The target is regulator of ribonuclease activity B from Thorsellia, possibly a single domain of it. Its binding site is a largely acidic surface spanning a sheet, a neighbouring helix and several loops. Nothing here is measured: structures and binding effects alike are computed.

Target sequence: MASTYPALTEEQIEYYEQIKIETRDIIKNLLDDGSLPDALYLIEHHFASDDFEQLENLAVEAFKLDFEVTDAEELEDENGEVFFACDVVCEMNLVAEKIDEQVELMIKLAGKFNCEYDGWGTYFEDGSDEDDGVIFDDE

Starting 67-residue minibinder: SSSIIRIKIKGKYFYYQDRIPSPRTMIYKLRQLLKKWPNYEIEIESEDEEDPLYPYLQKVLKELKAQ

In silico complex, binder last:
Amino acid sequence: MASTYPALTEEQIEYYEQIKIETRDIIKNLLDDGSLPDALYLIEHHFASDDFEQLENLAVEAFKLDFEVTDAEELEDENGEVFFACDVVCEMNLVAEKIDEQVELMIKLAGKFNCEYDGWGTYFEDGSDEDDGVIFDDE
Amino acid sequence: SSSIIRIKIKGKYFYYQDRIPSPRTMIYKLRQLLKKWPNYEIEIESEDEEDPLYPYLQKVLKELKAQ
């Protein structure tokens, strides 16, 4: 499937290398803070565009690649300018090299559909049954 | 030395995010969190207090809560 996308540009390679460093920082901080090393993590890859159709086309392709994709939302930035955002999501073990493979794919998707890939985030895992991490006890 | 962003809800570690080139992603994420947990204290934490992203995210959170 790598032949379906153009080779990464120099700018994309530099960005990929930066995100690989940040991936290891996220994992280190999660584990140092006590998040469970063997849990399944919901990995959320963030995308944005000023063009709804471009983002929707990206979302369709991500869905065909077996990712879960959130509905694109219309938002306003600090200057009141409209933009669109969604997440491309999967559940996996916290394995840096596997996340690196996804990041490369996400950068390629962004390039193909002229969208912005803004890195990824995830939830602290304390062993609760909630998909999005920690359960709050109001009692 | 870490420059990642942590979000805490009700004083507990909740979400971890790499440093992103665009703050637009954080507007989206904070809005989602405020919708899901509207009555909970949300805190944004960064180890690099000199990073201009941190005060920007604090401003965004304040503006979204005012809505």

Trial 1 makes the binder substitutions Lys29Gln and Lys59Val. Lys29, in the first helix, forms a salt bridge with target Glu44 and a hydrogen bond with Tyr123; Lys59, in the second, pairs with target Glu78. The change weakens predicted affinity. Gln29 only grazes the target and Val59 has no steady contact, so the lost charge pairs are the likely cost.

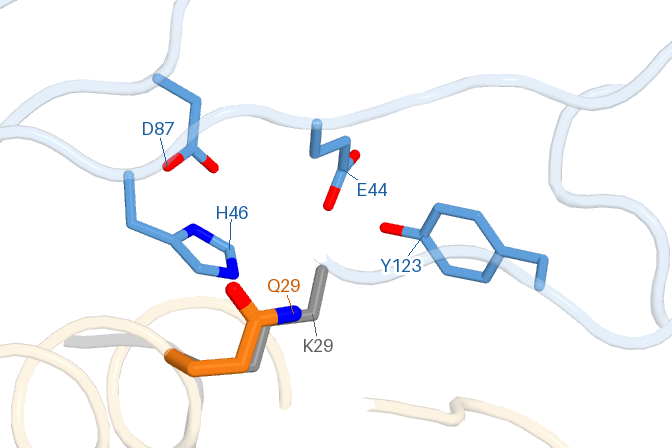
Lys29Gln beside target Glu44, His46, Asp87 and Tyr123, with the old side chain gray, the new one orange and target residues blue. In every panel, a dashed line is a polar contact in that particular model; only those that persist from model to model count as bonds in the text.

Trial 2 makes Thr25Ser and Tyr28Lys in the first helix. Thr25 hydrogen-bonds to target Asp118, while Tyr28 bonds to target Thr70 and lies against a patch including Leu75 and Asp87. According to the prediction, this variant binds better than the start, and it becomes the running best. Ser25 still touches Asp118, here without the bond. Lys28 keeps much of the packing and adds a salt bridge to Asp87, which plausibly outweighs the lost bonds.

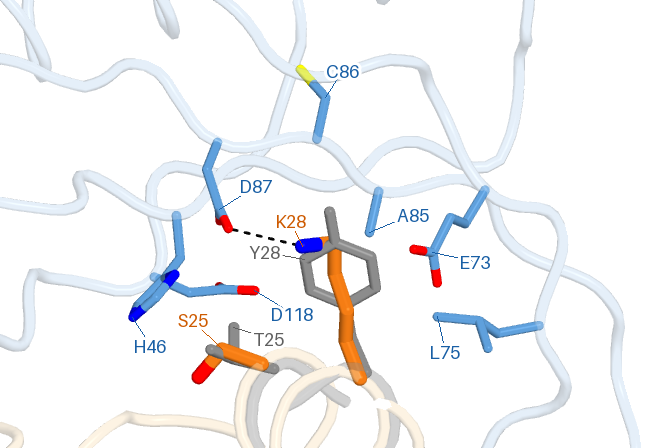
Tyr28Lys and Thr25Ser with target His46, Glu73, Leu75, Asp87 and Asp118.

Trial 3 makes Ile4Val and Glu63Arg. Ile4, in a loop, rests on target Asp25, Ile26 and Asn29; Glu63, in the second helix, has no steady partner. Predicted binding goes up, and both substitutions are kept. Val4 touches the same residues, while Arg63 hydrogen-bonds to the backbone of target Glu78. Reversing a negative charge probably suits this acidic surface.

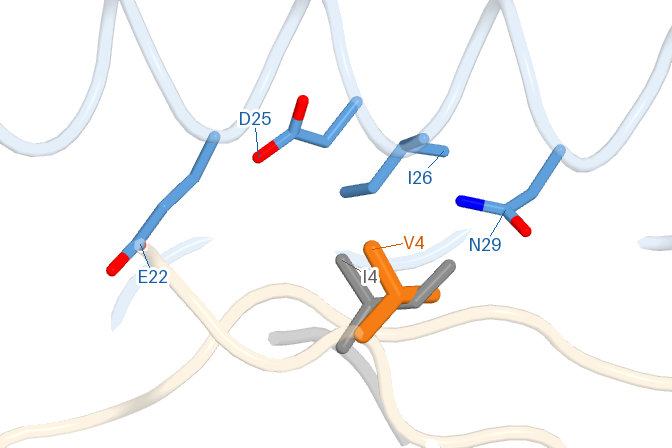
Ile4Val with target Glu22, Asp25, Ile26 and Asn29.

Trial 4 makes Tyr15Trp, Arg19Phe and Arg31Leu. Binder Tyr15, in the second strand, hydrogen-bonds to target Glu44 and His46, the loop backbone at Arg19 bonds to target Glu22, and helical Arg31 leans on target Leu75. The binder is predicted to be about as good at holding the target, and the running best stands. Trp15 packs without the bonds, Phe19 disengages and Leu31 makes little contact. New packing by binder Ile20 and Pro21 may compensate.

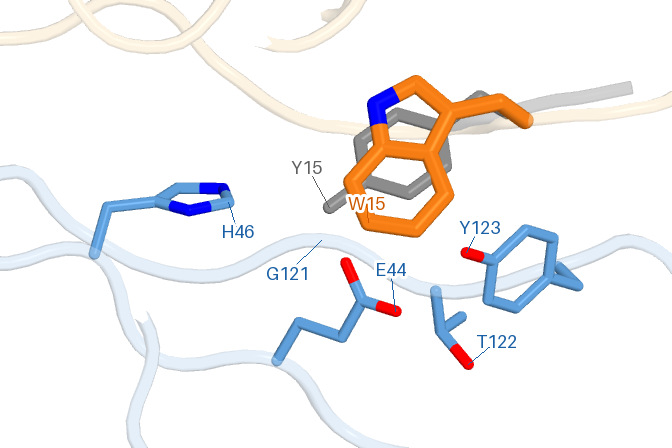
Tyr15Trp with target Glu44, His46, Gly121, Thr122 and Tyr123.

Trial 5 makes Gln17Asn, Ile20Pro and Tyr56Arg. Strand residue Gln17 hydrogen-bonds to target His46 and the Trp120 backbone, loop residue Ile20 touches target Asp118, and helical Tyr56 bonds to target Glu78. The set improves predicted affinity and is carried forward. Asn17 keeps the His46 bond and meets target Gly121, Pro20 skims Asp118, and Arg56 forms a salt bridge with Glu78. The charge pair and a stiffer loop could each contribute.

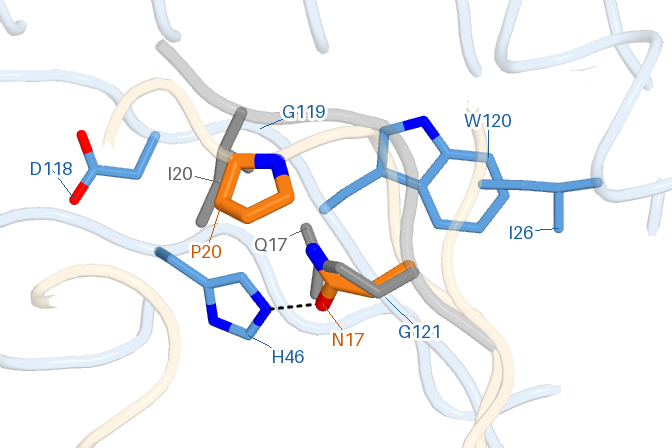
Gln17Asn and Ile20Pro with target His46, Asp118, Trp120 and Gly121.

Trial 6 makes Pro21Val and Ile27Met. Pro21, in the loop before the first helix, sits against target Asp118; Ile27, within that helix, contacts target Asp77 and Phe83. The variant is predicted to bind far worse than the running best. It cannot be placed reliably on the target, so contacts offer no explanation.

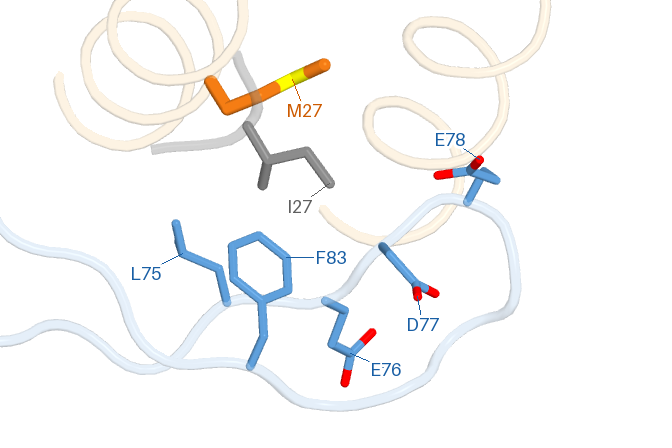
Ile27Met with target Leu75, Glu76, Asp77, Glu78 and Phe83.

Trial 7 makes Tyr16Phe and Arg19Asn. Tyr16, in the second strand, nestles among target Asn29, Leu30, Asp33 and Phe124, hydrogen-bonds to Asp33 and pairs backbones with Thr122. Arg19 has its backbone bond to target Glu22. Computed binding goes down. The binder shifts, Phe16 lands on target His46 and Asn19 has no steady contact. The missing tyrosine hydroxyl may normally help hold the strand in place.

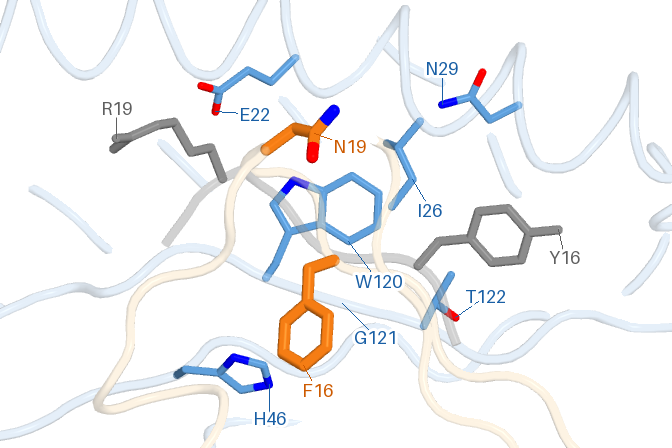
Tyr16Phe and Arg19Asn with target Glu22, Asn29, His46 and Thr122.

Trial 8 makes Ile9Val and Asp18Pro. Ile9, in the first strand, touches target Phe136. Loop residue Asp18 hydrogen-bonds to the backbone of target Trp120, though it lies near the like-charged Glu22. According to the prediction, the pair makes the binder worse at holding the target. Val9 loses Phe136, and Pro18 rests on target Glu22 and Ile26 without the Trp120 bonds. Shorter reach and proline's lack of an amide hydrogen are plausible causes.

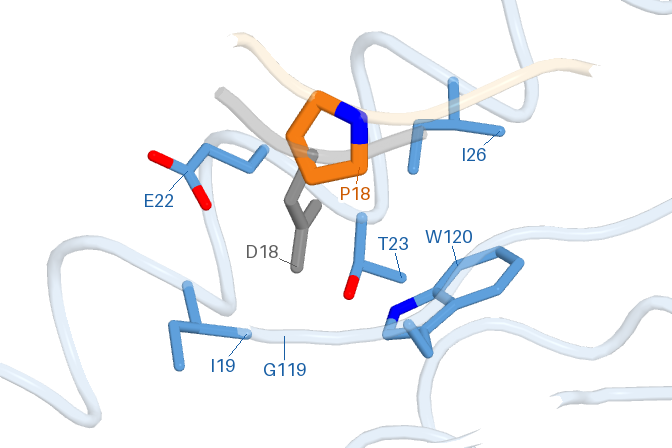
Asp18Pro with target Glu22, Ile26, Gly119 and Trp120.

Trial 9 makes Ser3Asn, Tyr13Thr and Tyr16Phe. Ser3, near the binder's amino terminus, hydrogen-bonds to target Glu22, and both second-strand tyrosines contact target Asp33 and Phe124. These substitutions weaken modelled affinity. In a shifted pose, Asn3 lets go, Thr13 pairs backbones with Phe124, and Phe16 makes only glancing contacts. The strand seems to lose its seating.

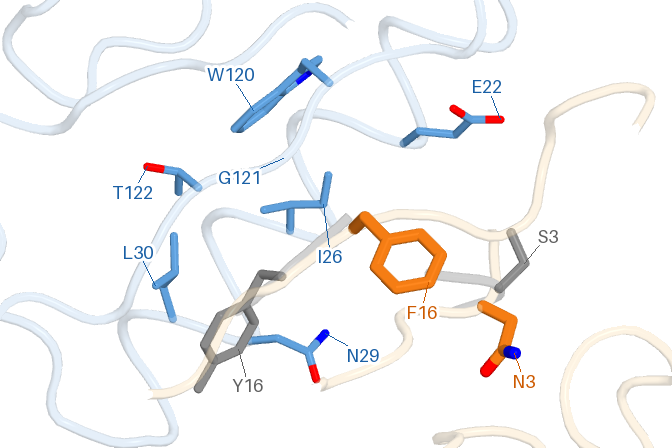
Tyr16Phe and Ser3Asn with target Glu22, Ile26, Trp120 and Gly121.

Trial 10 makes Tyr13Thr and Arg19Asn, replacing the ring against target Asp33 and Phe124 and the residue bonded to target Glu22. The prediction has this variant binding worse than the running best. Both new residues merely brush those partners, suggesting that the shorter side chains leave the site underfilled.

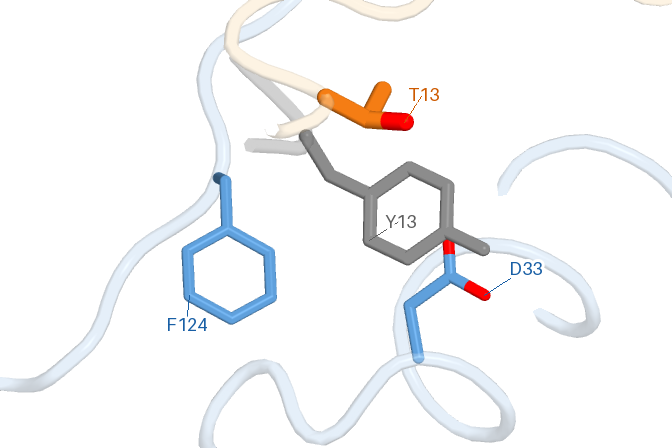
Tyr13Thr with target Asp33 and Phe124.

Trial 11 combines Tyr13Thr, Asp18Pro and Arg19Asn, where the old residues' target partners include Phe124, Trp120 and Glu22 respectively. Predicted binding drops. The binder moves: Thr13 pairs backbones with Phe124, Pro18 hardly reaches Glu22, and Asn19 bonds to target Gln18 and Glu22. These bonds apparently do not repay the lost contacts with target Trp120 and Phe136.

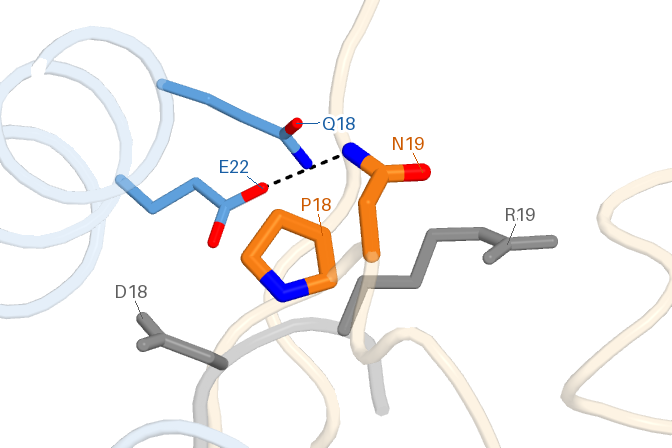
Asp18Pro and Arg19Asn with target Gln18 and Glu22, the old binder laid onto the new pose.

Trial 12 makes Tyr13Thr and Tyr16Phe, changing both tyrosines that lie against target Asp33 and Phe124. The binder is expected to hold the target less well. The pose changes, with Thr13 bonding to the Phe124 backbone and Phe16 moving to target His46, Asp118 and Trp120. Binder Phe14 loses its own backbone bond to Phe124, which suggests the strand slips out of register.

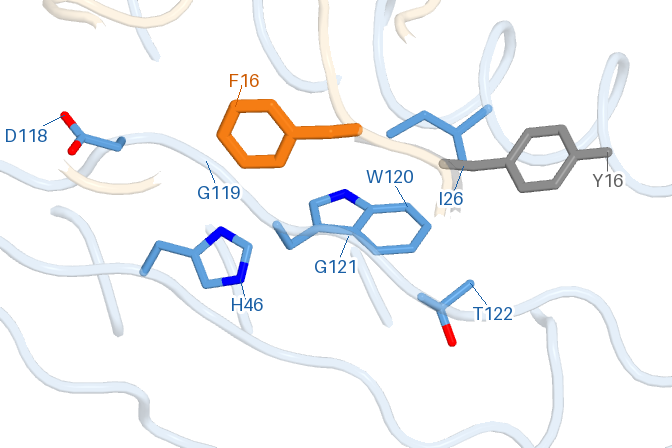
Tyr16Phe with target His46, Asp118, Trp120 and Thr122.

Trial 13 makes Tyr13Arg and Ser25Asn. Tyr13 lies against target Asp33 and Phe124, and Ser25 hydrogen-bonds to target Asp118 in the running best. The pair greatly weakens predicted affinity. Arg13 forms no salt bridge and only skirts target Tyr123 and Phe124. Asn25 keeps the bond, but binder Pro21 leaves Asp118. Lost ring packing may contribute, though the contacts do not fully explain so large a fall.

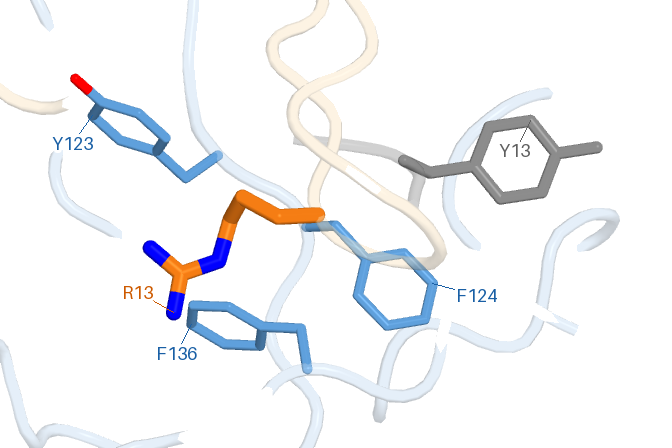
Tyr13Arg with target Tyr123, Phe124 and Phe136, the old binder laid onto the new pose.

Trial 14 makes Tyr16Glu and Asn17Arg, at strand residues that hydrogen-bond to target Asp33 and His46 respectively. According to the prediction, the variant binds worse than the running best. The binder repositions, with Glu16 bonding to His46 and Arg17 reaching the target's Tyr15, Glu22 and Asp118 backbone. Glutamate probably fits the old pocket poorly, lacking a ring and sharing the charge of Asp33.

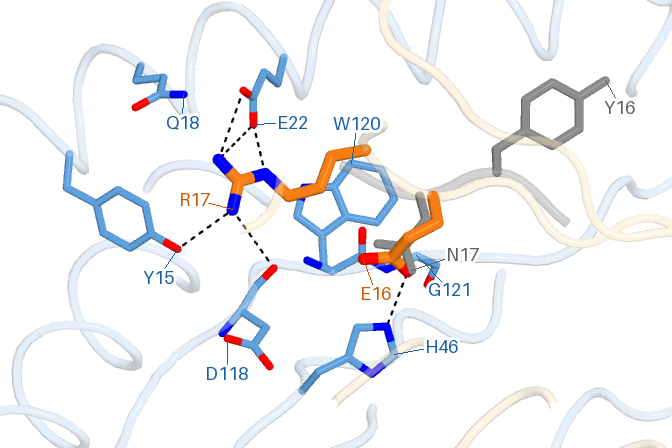
Tyr16Glu and Asn17Arg with target Tyr15, Glu22, His46 and Asp118.

Trial 15 makes Arg19Lys and Lys29Tyr. Arg19 bonds through its backbone to target Glu22, and Lys29 engages target Glu44 and Tyr123. Modelled binding goes down sharply. Lys19 scarcely meets Glu22, and Tyr29 rests on Tyr123 without the salt bridge. As with glutamine at this position, losing the charge that faces Glu44 is a likely cost.

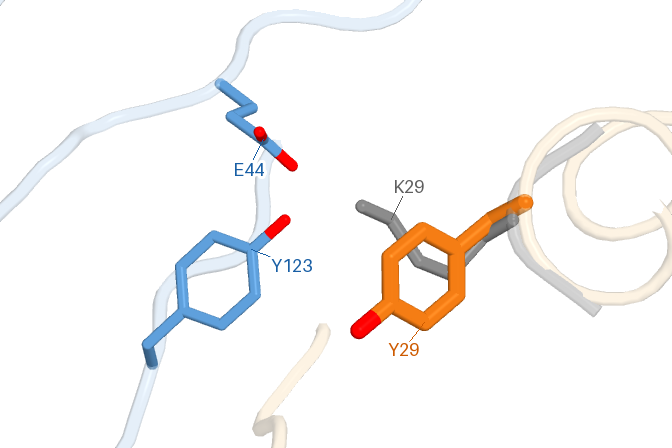
Lys29Tyr with target Glu44 and Tyr123.

Trial 16 makes Tyr16Phe, Arg19Asn and Val60Ile. Tyr16 and Arg19 bond to target Asp33 and Glu22 respectively, while Val60, in the second helix, just reaches target Glu78. According to the prediction, the set makes the binder far worse at holding the target. The pose shifts, Phe16 moves to target His46, Asn19 grazes Glu22 and Ile60 presses against Glu78. Only Val60Ile separates this from trial 7, so extra nonpolar bulk beside that acid may deepen the loss.

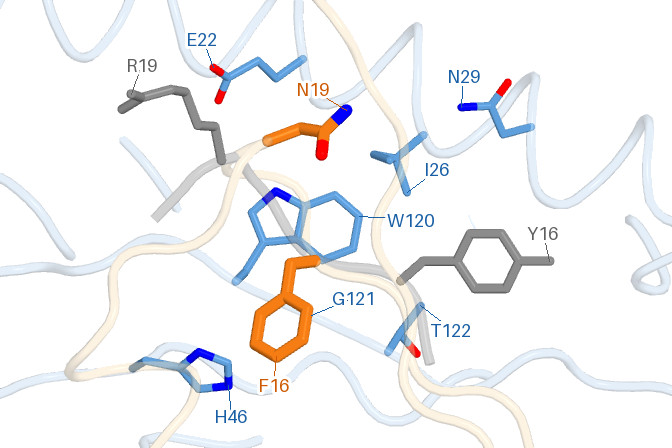
Tyr16Phe and Arg19Asn with target Glu22, Ile26, His46 and Trp120.

The best design overall comes from trial 5 and carries Ile4Val, Gln17Asn, Ile20Pro, Thr25Ser, Tyr28Lys, Tyr56Arg and Glu63Arg. It is predicted to bind far better than the start, with a confidently modelled interface.

Final sequence: SSSVIRIKIKGKYFYYNDRPPSPRSMIKKLRQLLKKWPNYEIEIESEDEEDPLYPRLQKVLKRLKAQ

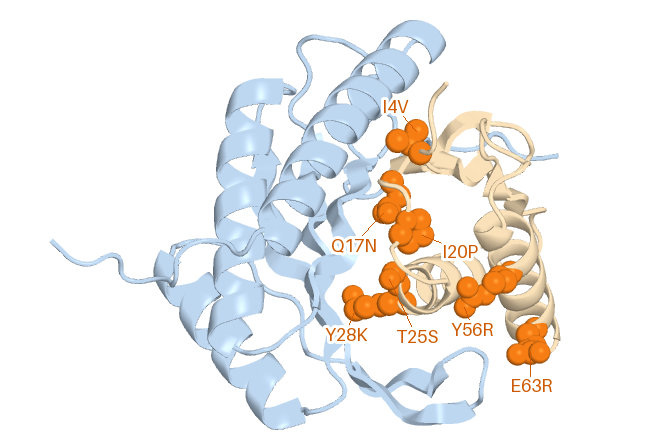
The whole final complex, with the target pale blue, the binder pale orange and side chains that differ from the start as orange spheres.

Because substitutions come in groups, preferences at single positions are inferences. The predictions favor a binder whose second strand and following loop pair backbones with the target, through binder Phe14, Tyr16 and Asp18 against target Phe124, Thr122 and Trp120. They favor tyrosines at binder positions 13 and 16, beside target Asp33 and Phe124, and nonpolar packing from binder Ile9 and Phe14 around target Phe136. Binder position 15 appears to accept either tyrosine or tryptophan.

On the binder's helices, the predictions favor positive side chains facing target acids: Arg24 with Asp50 and Glu116, Lys28 with Asp87, Lys29 with Glu44, and Arg56 and Arg63 around Glu78. They disfavor neutralizing Lys29, replacing Tyr13, putting proline at position 18, and changing Pro21 and Ile27 together. They also argue against replacing Tyr16, even with phenylalanine, since every variant that does so shifts the pose and weakens predicted binding.